Substitutions in a minibinder against a DUF7716 domain-containing protein

The target was a DUF7716 domain-containing protein from Burkholderiales.

Target sequence: MKLFEVIAKLETLDDEWCIVAKRPWSADAEAELVELTEDYRIPSAALSAGYEYFLEVSVALDAVLDGLGARLTSEQRVEAVIFYAENDAYPEWLYALRQEAAE

Starting binder sequence: QDFQEVALERGHAVLPYVDEDGDPWRVIGTLMGDEVKVRARDVENTRASRAARVPLSEQRTFDDVLAVAREFLR

A model of the two together, with the target as the first chain:
């Protein structure tokens, strides 16, 4: 599955699932949805196949898209989620948008 | 160490933290309206992150943010 496909349907996914993706992380990166182990780790099969932790579904929804999903284009949505996964930060334009939405 | 001021300028604050088992984390605080989202991300990218939301009134310094992370990483 491609990473942009997972990001496009986040709201339909189980929020207990974790997204894993192969680097480099781009819209076309190979991605999968996995259940975490009981000790909150990525399954070893996914790690052995070259996947890394990207973001939990709940984190992408809550930390990145929270209240803004309808206001973002599909391209902005993908950019924001990937940037957040890479940097633990929002792109500059998203900080501004989030401040406006909090009014 | 005013978390609110830093988060408003940079959009977030990223704080290193080593838990009681010696495992390294990146603790990220994000100002979200009247809340602070506190997330801890495993440095090696092999584990799920941990997160909590707390009122801004309770998490005004970097030490307050680290205290939240310490509780959910214990």
């Amino acid at each position: 599955m491609k990473l942009f496909e997972v990001i496009a349907k986040l709201e339909t996914l189980d929020d207990e699932w974790c997204i894993v993706a192969k680097r480099p992380w781009s819209a076309d990166a190979e991605a999968e949805l996995v259940e975490l182990t009981e000790d909150y780790r990525i399954p070893s099969a996914a790690l052995s196949a070259g996947y890394e932790y990207f973001l939990e579904v709940s984190v992408a929804l809550d930390a990145v898209l929270d209240g803004l999903g309808a206001r973002l284009t599909s391209e902005q949505r993908v950019e924001a989620v990937i940037f957040y996964a890479e940097n633990d930060a929002y792109p500059e334009w998203l900080y501004a948008l989030r401040q406006e939405a909090a009014e | 160490q005013d978390f609110q001021e830093v988060a408003l300028e940079r959009g977030h604050a990223v704080l290193p933290y080593v838990d009681e088992d010696g495992d390294p984390w990146r603790v990220i605080g994000t100002l979200m309206g009247d809340e602070v989202k506190v997330r801890a991300r495993d440095v090696e990218n092999t584990r799920a992150s941990r997160a909590a939301r707390v009122p801004l009134s309770e998490q005004r310094t970097f030490d307050d943010v680290l205290a939240v992370a310490r509780e959910f990483l214990r």

All structures and binding effects described here were predicted by computation, and none was measured.

1. The first mutant carried R41Y/N45M/T46Y. In the starting binder, R41 formed a salt bridge with target D88, while loop residues N45 and T46 made backbone hydrogen bonds to target Y53 and I42, respectively. Predicted affinity following these substitutions was lower. No reliable binding mode emerged; loss of the salt bridge may have contributed, although the substitutions were not separated.

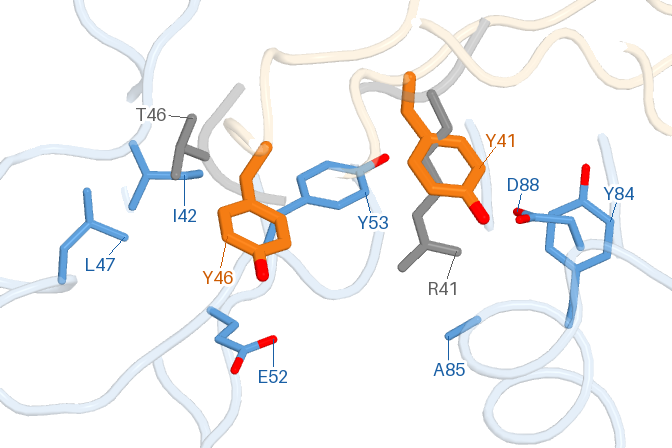
R41Y/T46Y overlaid on the earlier pose, with old side chains gray, new ones orange and target residues, including I42, Y53 and D88, blue. Here and below, any dashes link polar atoms that lie close in one sampled model; a bond that most other predictions lack is treated as absent in the text.

2. R26E/R47I/R50K replaced binder arginines that paired with target D88, lay against target R41 and rested on target Y40, respectively. The set was expected to weaken binding. The mutant could not be placed with confidence. A glutamate facing target D88 would plausibly turn attraction into repulsion.

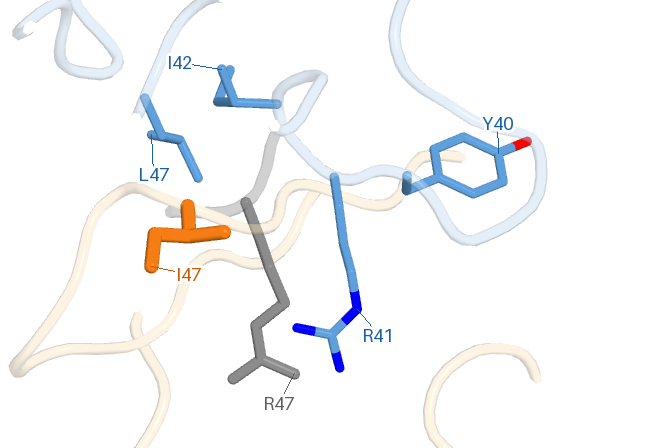
R47I beside target Y40, R41, I42 and L47.

3. R10V/R39Y/N45W altered binder R10, which grazed target Y95; R39, which bridged to target D88; and N45, which hydrogen-bonded to target E52. Given these changes, the model anticipated diminished binding. The complex was poorly defined, possibly because another positive charge near target D88 was removed.

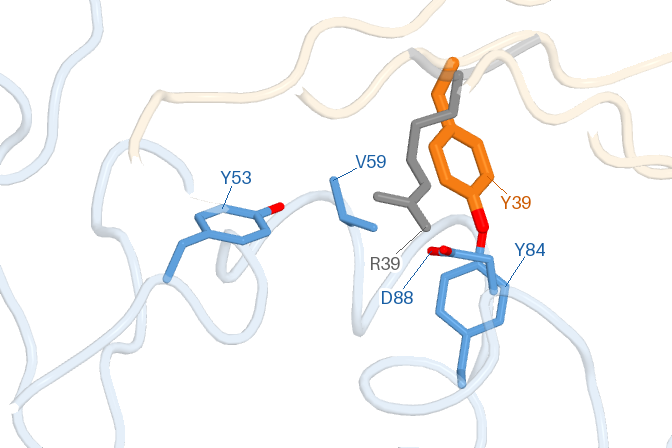
R39Y overlaid on the earlier pose, with target Y53, V59, Y84 and D88.

4. R39S alone shortened a third-strand arginine that lay across target V59 and Y84, hydrogen-bonded to the latter and paired with target D88. This mutant was predicted to be a weaker binder than the current lead, still the starting design. Its placement was uncertain. Serine probably lacked both the reach and the charge that the site required.

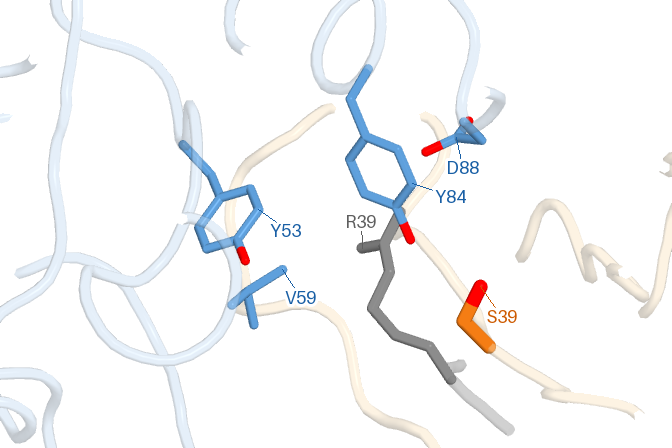
R39S with target Y53, V59, Y84 and D88.

5. H12M/M32Q/A48L changed binder H12, which touched target A89 and hydrogen-bonded to target Y95; M32, which skimmed target R98; and A48, which nestled against target L36, Y40 and E56. In predicted binding, the set underperformed the current lead. No dependable complex was obtained. Methionine could not reproduce the histidine hydrogen bond, and leucine may have crowded the alanine site.

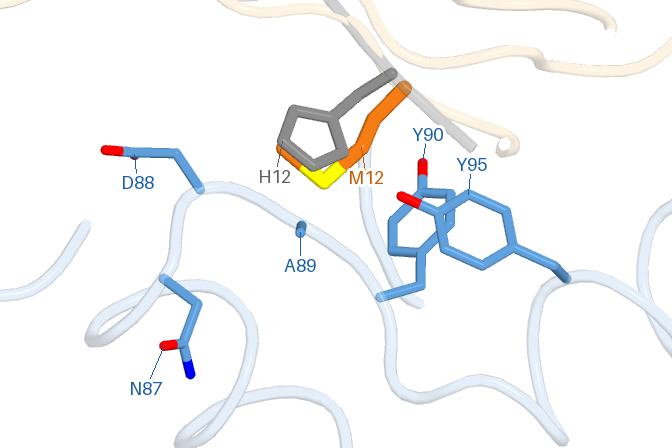
H12M overlaid on the earlier pose, near target A89, Y90 and Y95.

6. I28S/N45Y/R53Y replaced binder I28, which lay against target D88; N45, which hydrogen-bonded to target E52; and R53, which paired with target D62. After these substitutions, the binder was predicted to bind far more tightly, and it became the current lead. Binder Y45 kept the backbone bond to target Y53, packed against target W25, E52 and Y53, and hydrogen-bonded to target R23. Binder Y53 hydrogen-bonded to target D62, while S28 scarcely reached target D88. Elsewhere, binder H12 and L31 gained contacts with target Y95 and R98, and binder R41 lost its bond to the target A85 backbone. Broader packing at position 45 and less hydrophobic bulk beside target D88 were both plausible contributors.

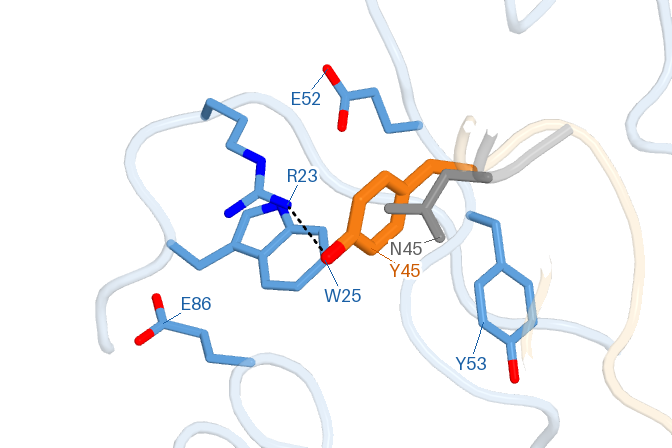
N45Y among target R23, W25, E52, Y53 and E86.

7. R10K/Y45S/A48L altered binder R10, now paired with target E92; Y45, whose ring lay against target W25; and A48, adjacent to target L36. Computed affinity following these substitutions was much lower. The new contacts could not be assigned, but serine presumably gave up the aromatic packing, and leucine may have been too large.

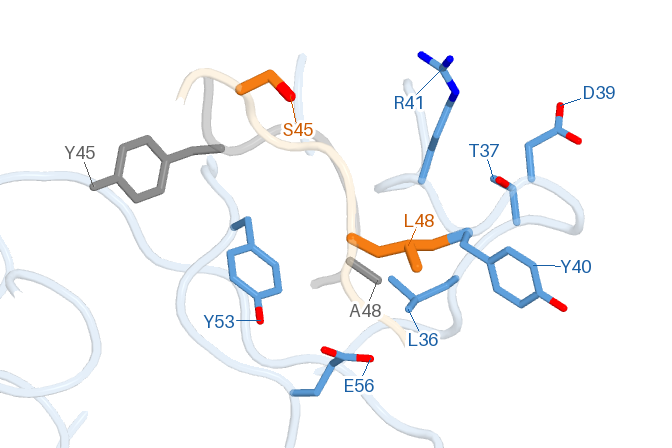
Y45S/A48L near target L36, Y40, Y53 and E56.

8. L31E/Y45E/A48I changed binder L31, whose backbone bonded to target R98, along with Y45 at target W25 and E52 and A48 at target L36 and Y40. The combination was expected to weaken binding greatly. No convincing arrangement was found. Glutamate near target E52 could have been repelled, and branched isoleucine could have disturbed the backbone bond to target Y40.

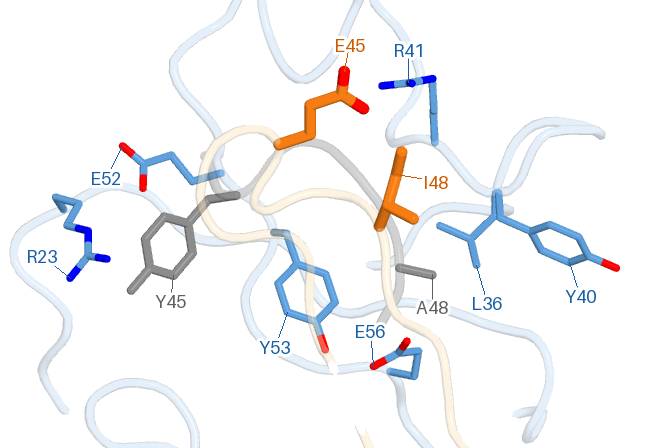
Y45E/A48I overlaid on the earlier pose, near target L36, Y40, E52 and Y53.

9. R47N replaced a loop arginine that lay against target R41 despite their shared charge. Given this substitution, the model anticipated sharply diminished binding. The binding mode became uncertain, and charge alone did not explain the result. Arginines can stack, so the packing may have outweighed the repulsion, or the residue may have supported the loop.

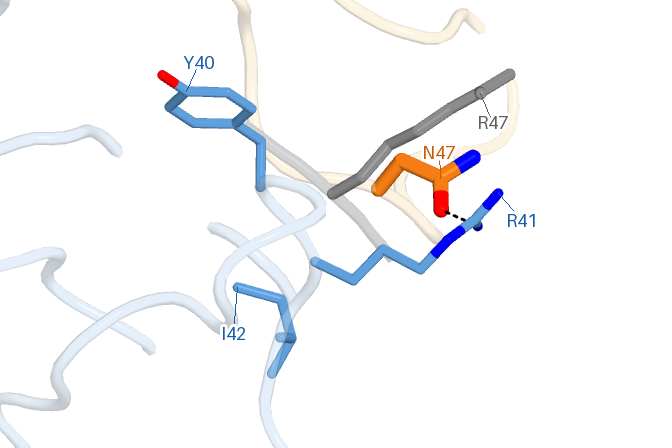
R47N beside target Y40, R41 and I42.

10. F72I changed a residue in the binder's second helix that had no persistent target contact. The mutant was predicted to be a stronger binder than the current lead and replaced it. Binder I72 likewise made no lasting contact, and the hydrogen bonds from binder H12 and L31 to target Y95 and R98 disappeared. The contacts did not explain the gain.

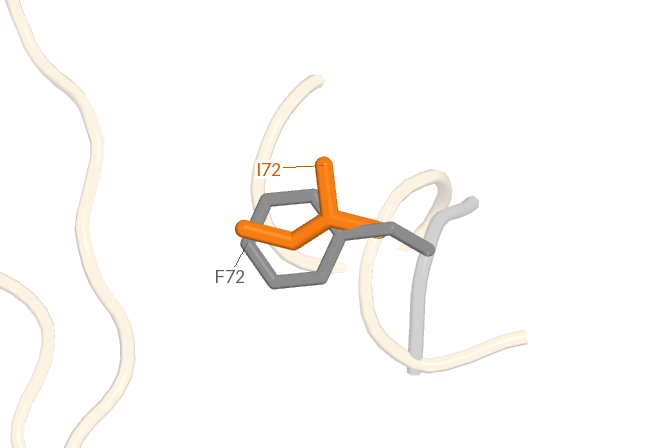
F72I, with no target residue close enough to be drawn.

11. R10F/R26E/A48L altered binder R10, marginally in contact with target Y95; R26, which engaged target D88 and the target N87 backbone; and A48, beside target L36. In the predictions, this set fell far short of the current lead. No reliable geometry emerged. Repulsion at position 26 and crowding at position 48 were both possible causes.

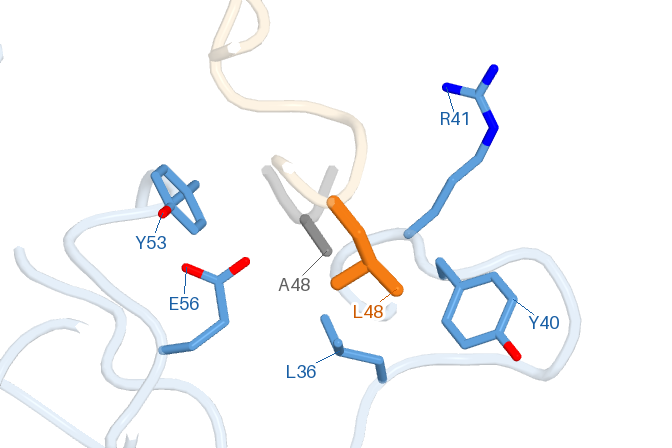
A48L overlaid on the earlier pose, near target L36, Y40 and E56.

12. R41H replaced the binder's third-strand arginine that lay against target Y53 and formed a salt bridge with target D88. After this substitution, the binder was expected to bind far more loosely. Its orientation was unresolved. Histidine, shorter and mostly neutral, probably could not maintain the charge pair.

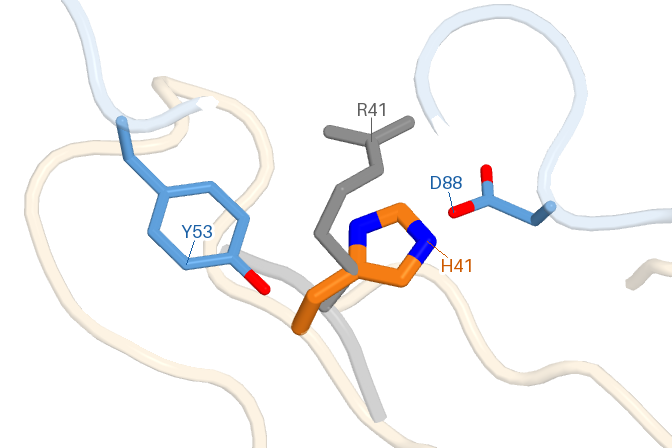
R41H overlaid on the earlier pose, with target Y53 and D88.

13. R10P/R26E/S28N changed binder R26, a salt-bridge partner of target D88, together with R10 and S28, which only brushed target Y95 and D88, respectively. Modelled affinity following these substitutions was much lower. Binder P10 touched target E92 and N28 touched target D88, but E26 placed a negative charge near that same aspartate, and binder H12 lost contact with target A89. Repulsion was a likely factor, although proline could also have strained the first helix.

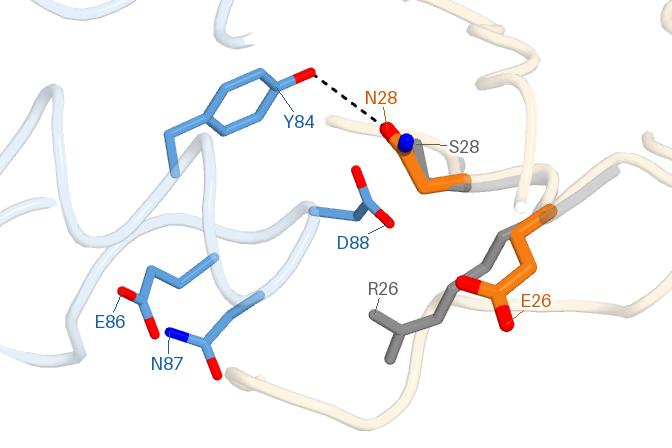
R26E/S28N near target Y84, E86, N87 and D88.

14. R41E reversed the charge of the binder arginine that contacted target Y53 and D88. It was expected to weaken binding markedly. The complex could not be modelled with confidence. Together with the histidine and tyrosine mutants, this suggested that the position needed a long, positively charged side chain.

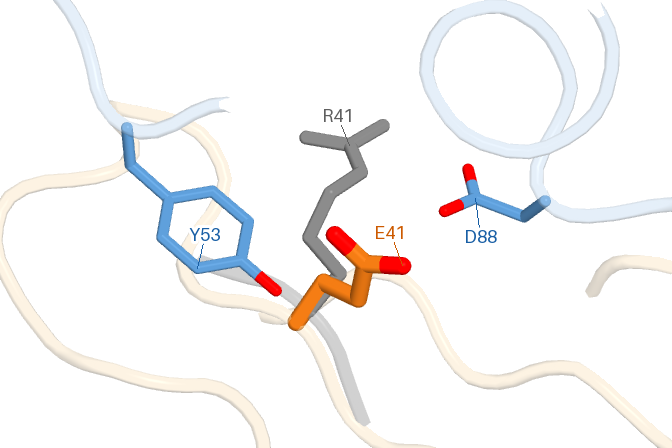
R41E overlaid on the earlier pose, with target Y53 and D88.

15. V14N/S28K/T46V altered binder V14 and S28, both at the fringe of target D88, and T46, which touched target L47 and made a backbone bond to target I42. Given these changes, the model anticipated greatly diminished binding. Without a dependable structure, the cause remained unclear. Lysine may have crowded the neighbouring binder arginines, or the loop may have needed the threonine hydroxyl.

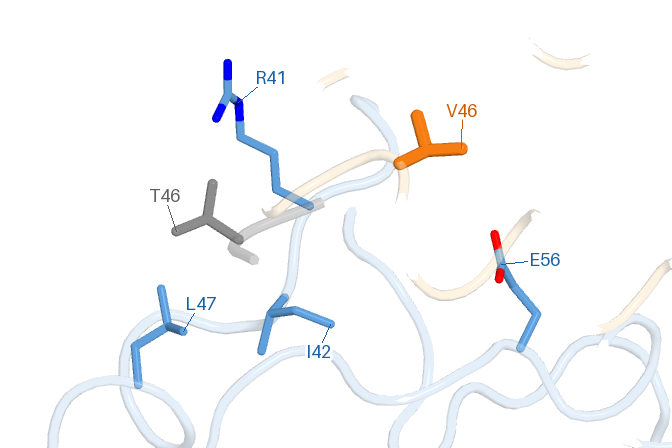
T46V overlaid on the earlier pose, with target R41, I42, L47 and E56.

16. R10M/T30F/M32H changed binder R10, which grazed target Y95; T30, which rested on target Y90 and Y95; and M32, which touched target D66. The mutant was predicted to be a weaker binder than the current lead. Binder M10 and F30 kept the same partners, and H32 hydrogen-bonded to target D66. These largely preserved contacts offered no clear reason for the decline.

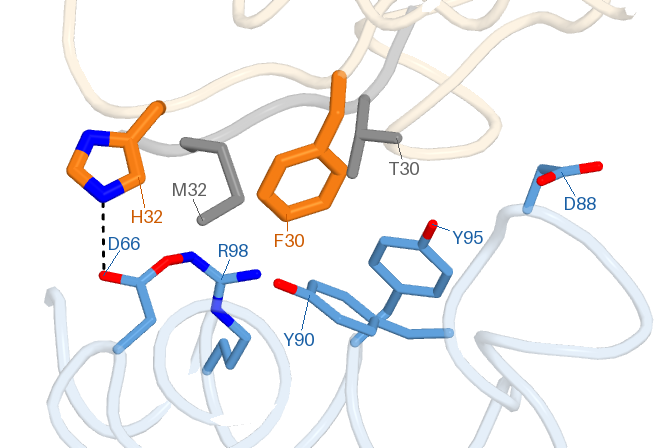
T30F/M32H near target D66, Y90 and Y95.

17. H12I/R26N/S28N replaced binder H12, which lay against target A89 and Y95; R26, which bonded to target N87 and D88; and S28, at the edge of target D88. In predicted binding, the set trailed the current lead by a wide margin. Its contacts were indeterminate. Neutral asparagine at position 26 could not form the salt bridge, which may have contributed.

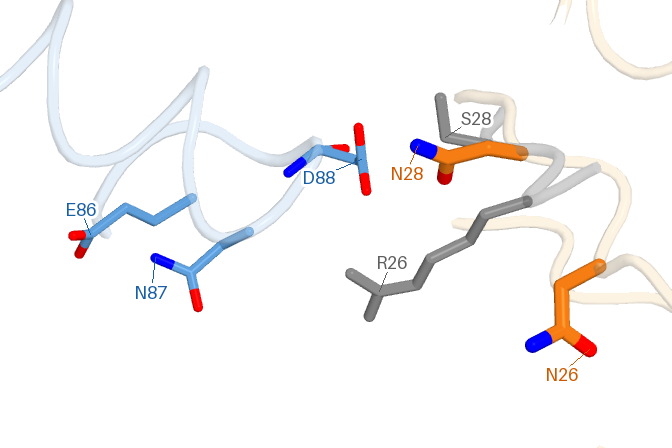
R26N/S28N overlaid on the earlier pose, with target E86, N87 and D88.

18. E5A/K37F/Y45R altered binder E5, which had no lasting target contact; K37, which paired with target D62; and Y45, which lay against target W25, E52 and Y53. After these substitutions, the binder was predicted to bind more tightly and became the current lead. Binder F37 packed against target A63, while binder Y53 lost its hydrogen bond to target D62. Binder R45 retained contact with target W25 and Y53 and added hydrogen bonds to the backbone of target Y53 and A85. These bonds and the new nonpolar contact may have outweighed the lost interactions and the proximity of binder R45 to target R23, although no substitution was tested alone.

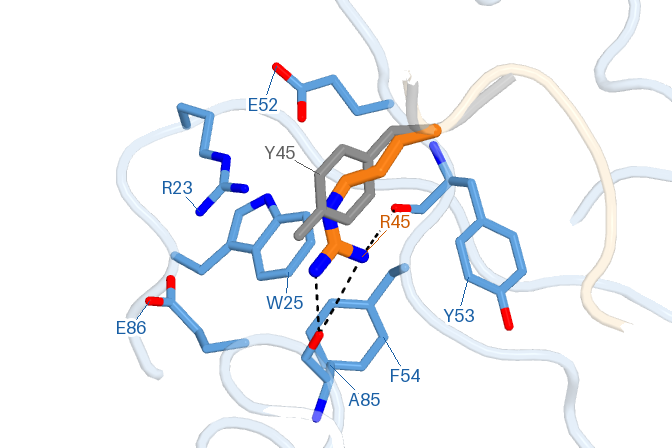
Y45R among target R23, W25, E52, Y53 and A85.

19. S28T/A52V/R60T changed binder S28, lightly in contact with target D88, and binder A52 and R60, neither of which consistently met the target. Predicted affinity following these substitutions was lower. Binder T28 only skimmed target Y84 and D88. Binder R10 gained contacts with target E92 and Y95, whereas H12 exchanged target A89 and Y95 for target Y84. That rearrangement may have been unfavourable, but it could not be traced to one substitution.

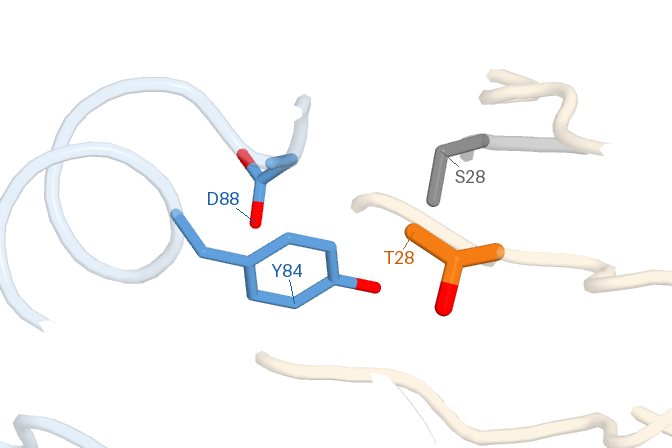
S28T beside target Y84 and D88.

The best design overall was mutant 18, which differed from the start by E5A/I28S/K37F/N45R/R53Y/F72I. It had a confidently modelled interface and was predicted to bind far better than the starting design.

Final binder sequence: QDFQAVALERGHAVLPYVDEDGDPWRVSGTLMGDEVFVRARDVERTRASRAAYVPLSEQRTFDDVLAVAREILR

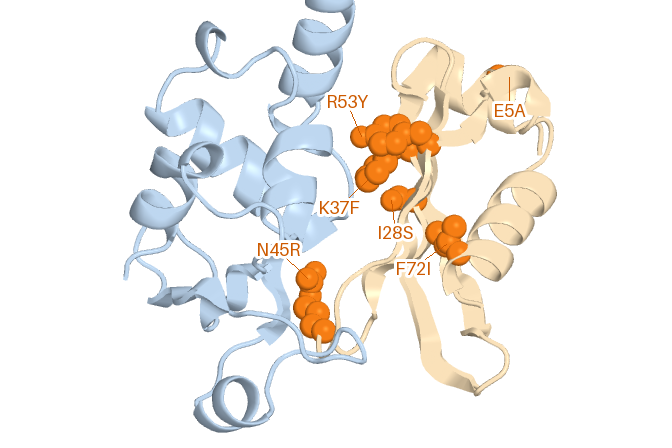
The final complex, with the target pale blue, the binder pale orange and side chains that differ from the start shown as orange spheres.

The predictions favoured a binder that surrounded target D88 with arginines at strand positions 26, 39 and 41. Single substitutions supported this at 39 and 41, whereas position 26 was only changed in combination. They also favoured a loop that bonded to the target backbone through binder positions 45, 46 and 48, with binder S49 hydrogen-bonding to target Y53 and E56. Tyrosine or arginine at 45, each able to combine packing with hydrogen bonding, featured in improved mutants, and the preferred loop retained threonine at 46, arginine at 47 and alanine at 48. Binder H12 and T30 covered target A89, Y90 and Y95, while binder M32 and F37 offered nonpolar surface to target A63.

The predictions disfavoured neutral or acidic replacements for the arginines around target D88, as well as removal of binder R47 merely because it faced a like charge. Larger side chains at binder position 48, or in place of serine at 28, appeared only in mutants predicted to bind more weakly, although always alongside other substitutions.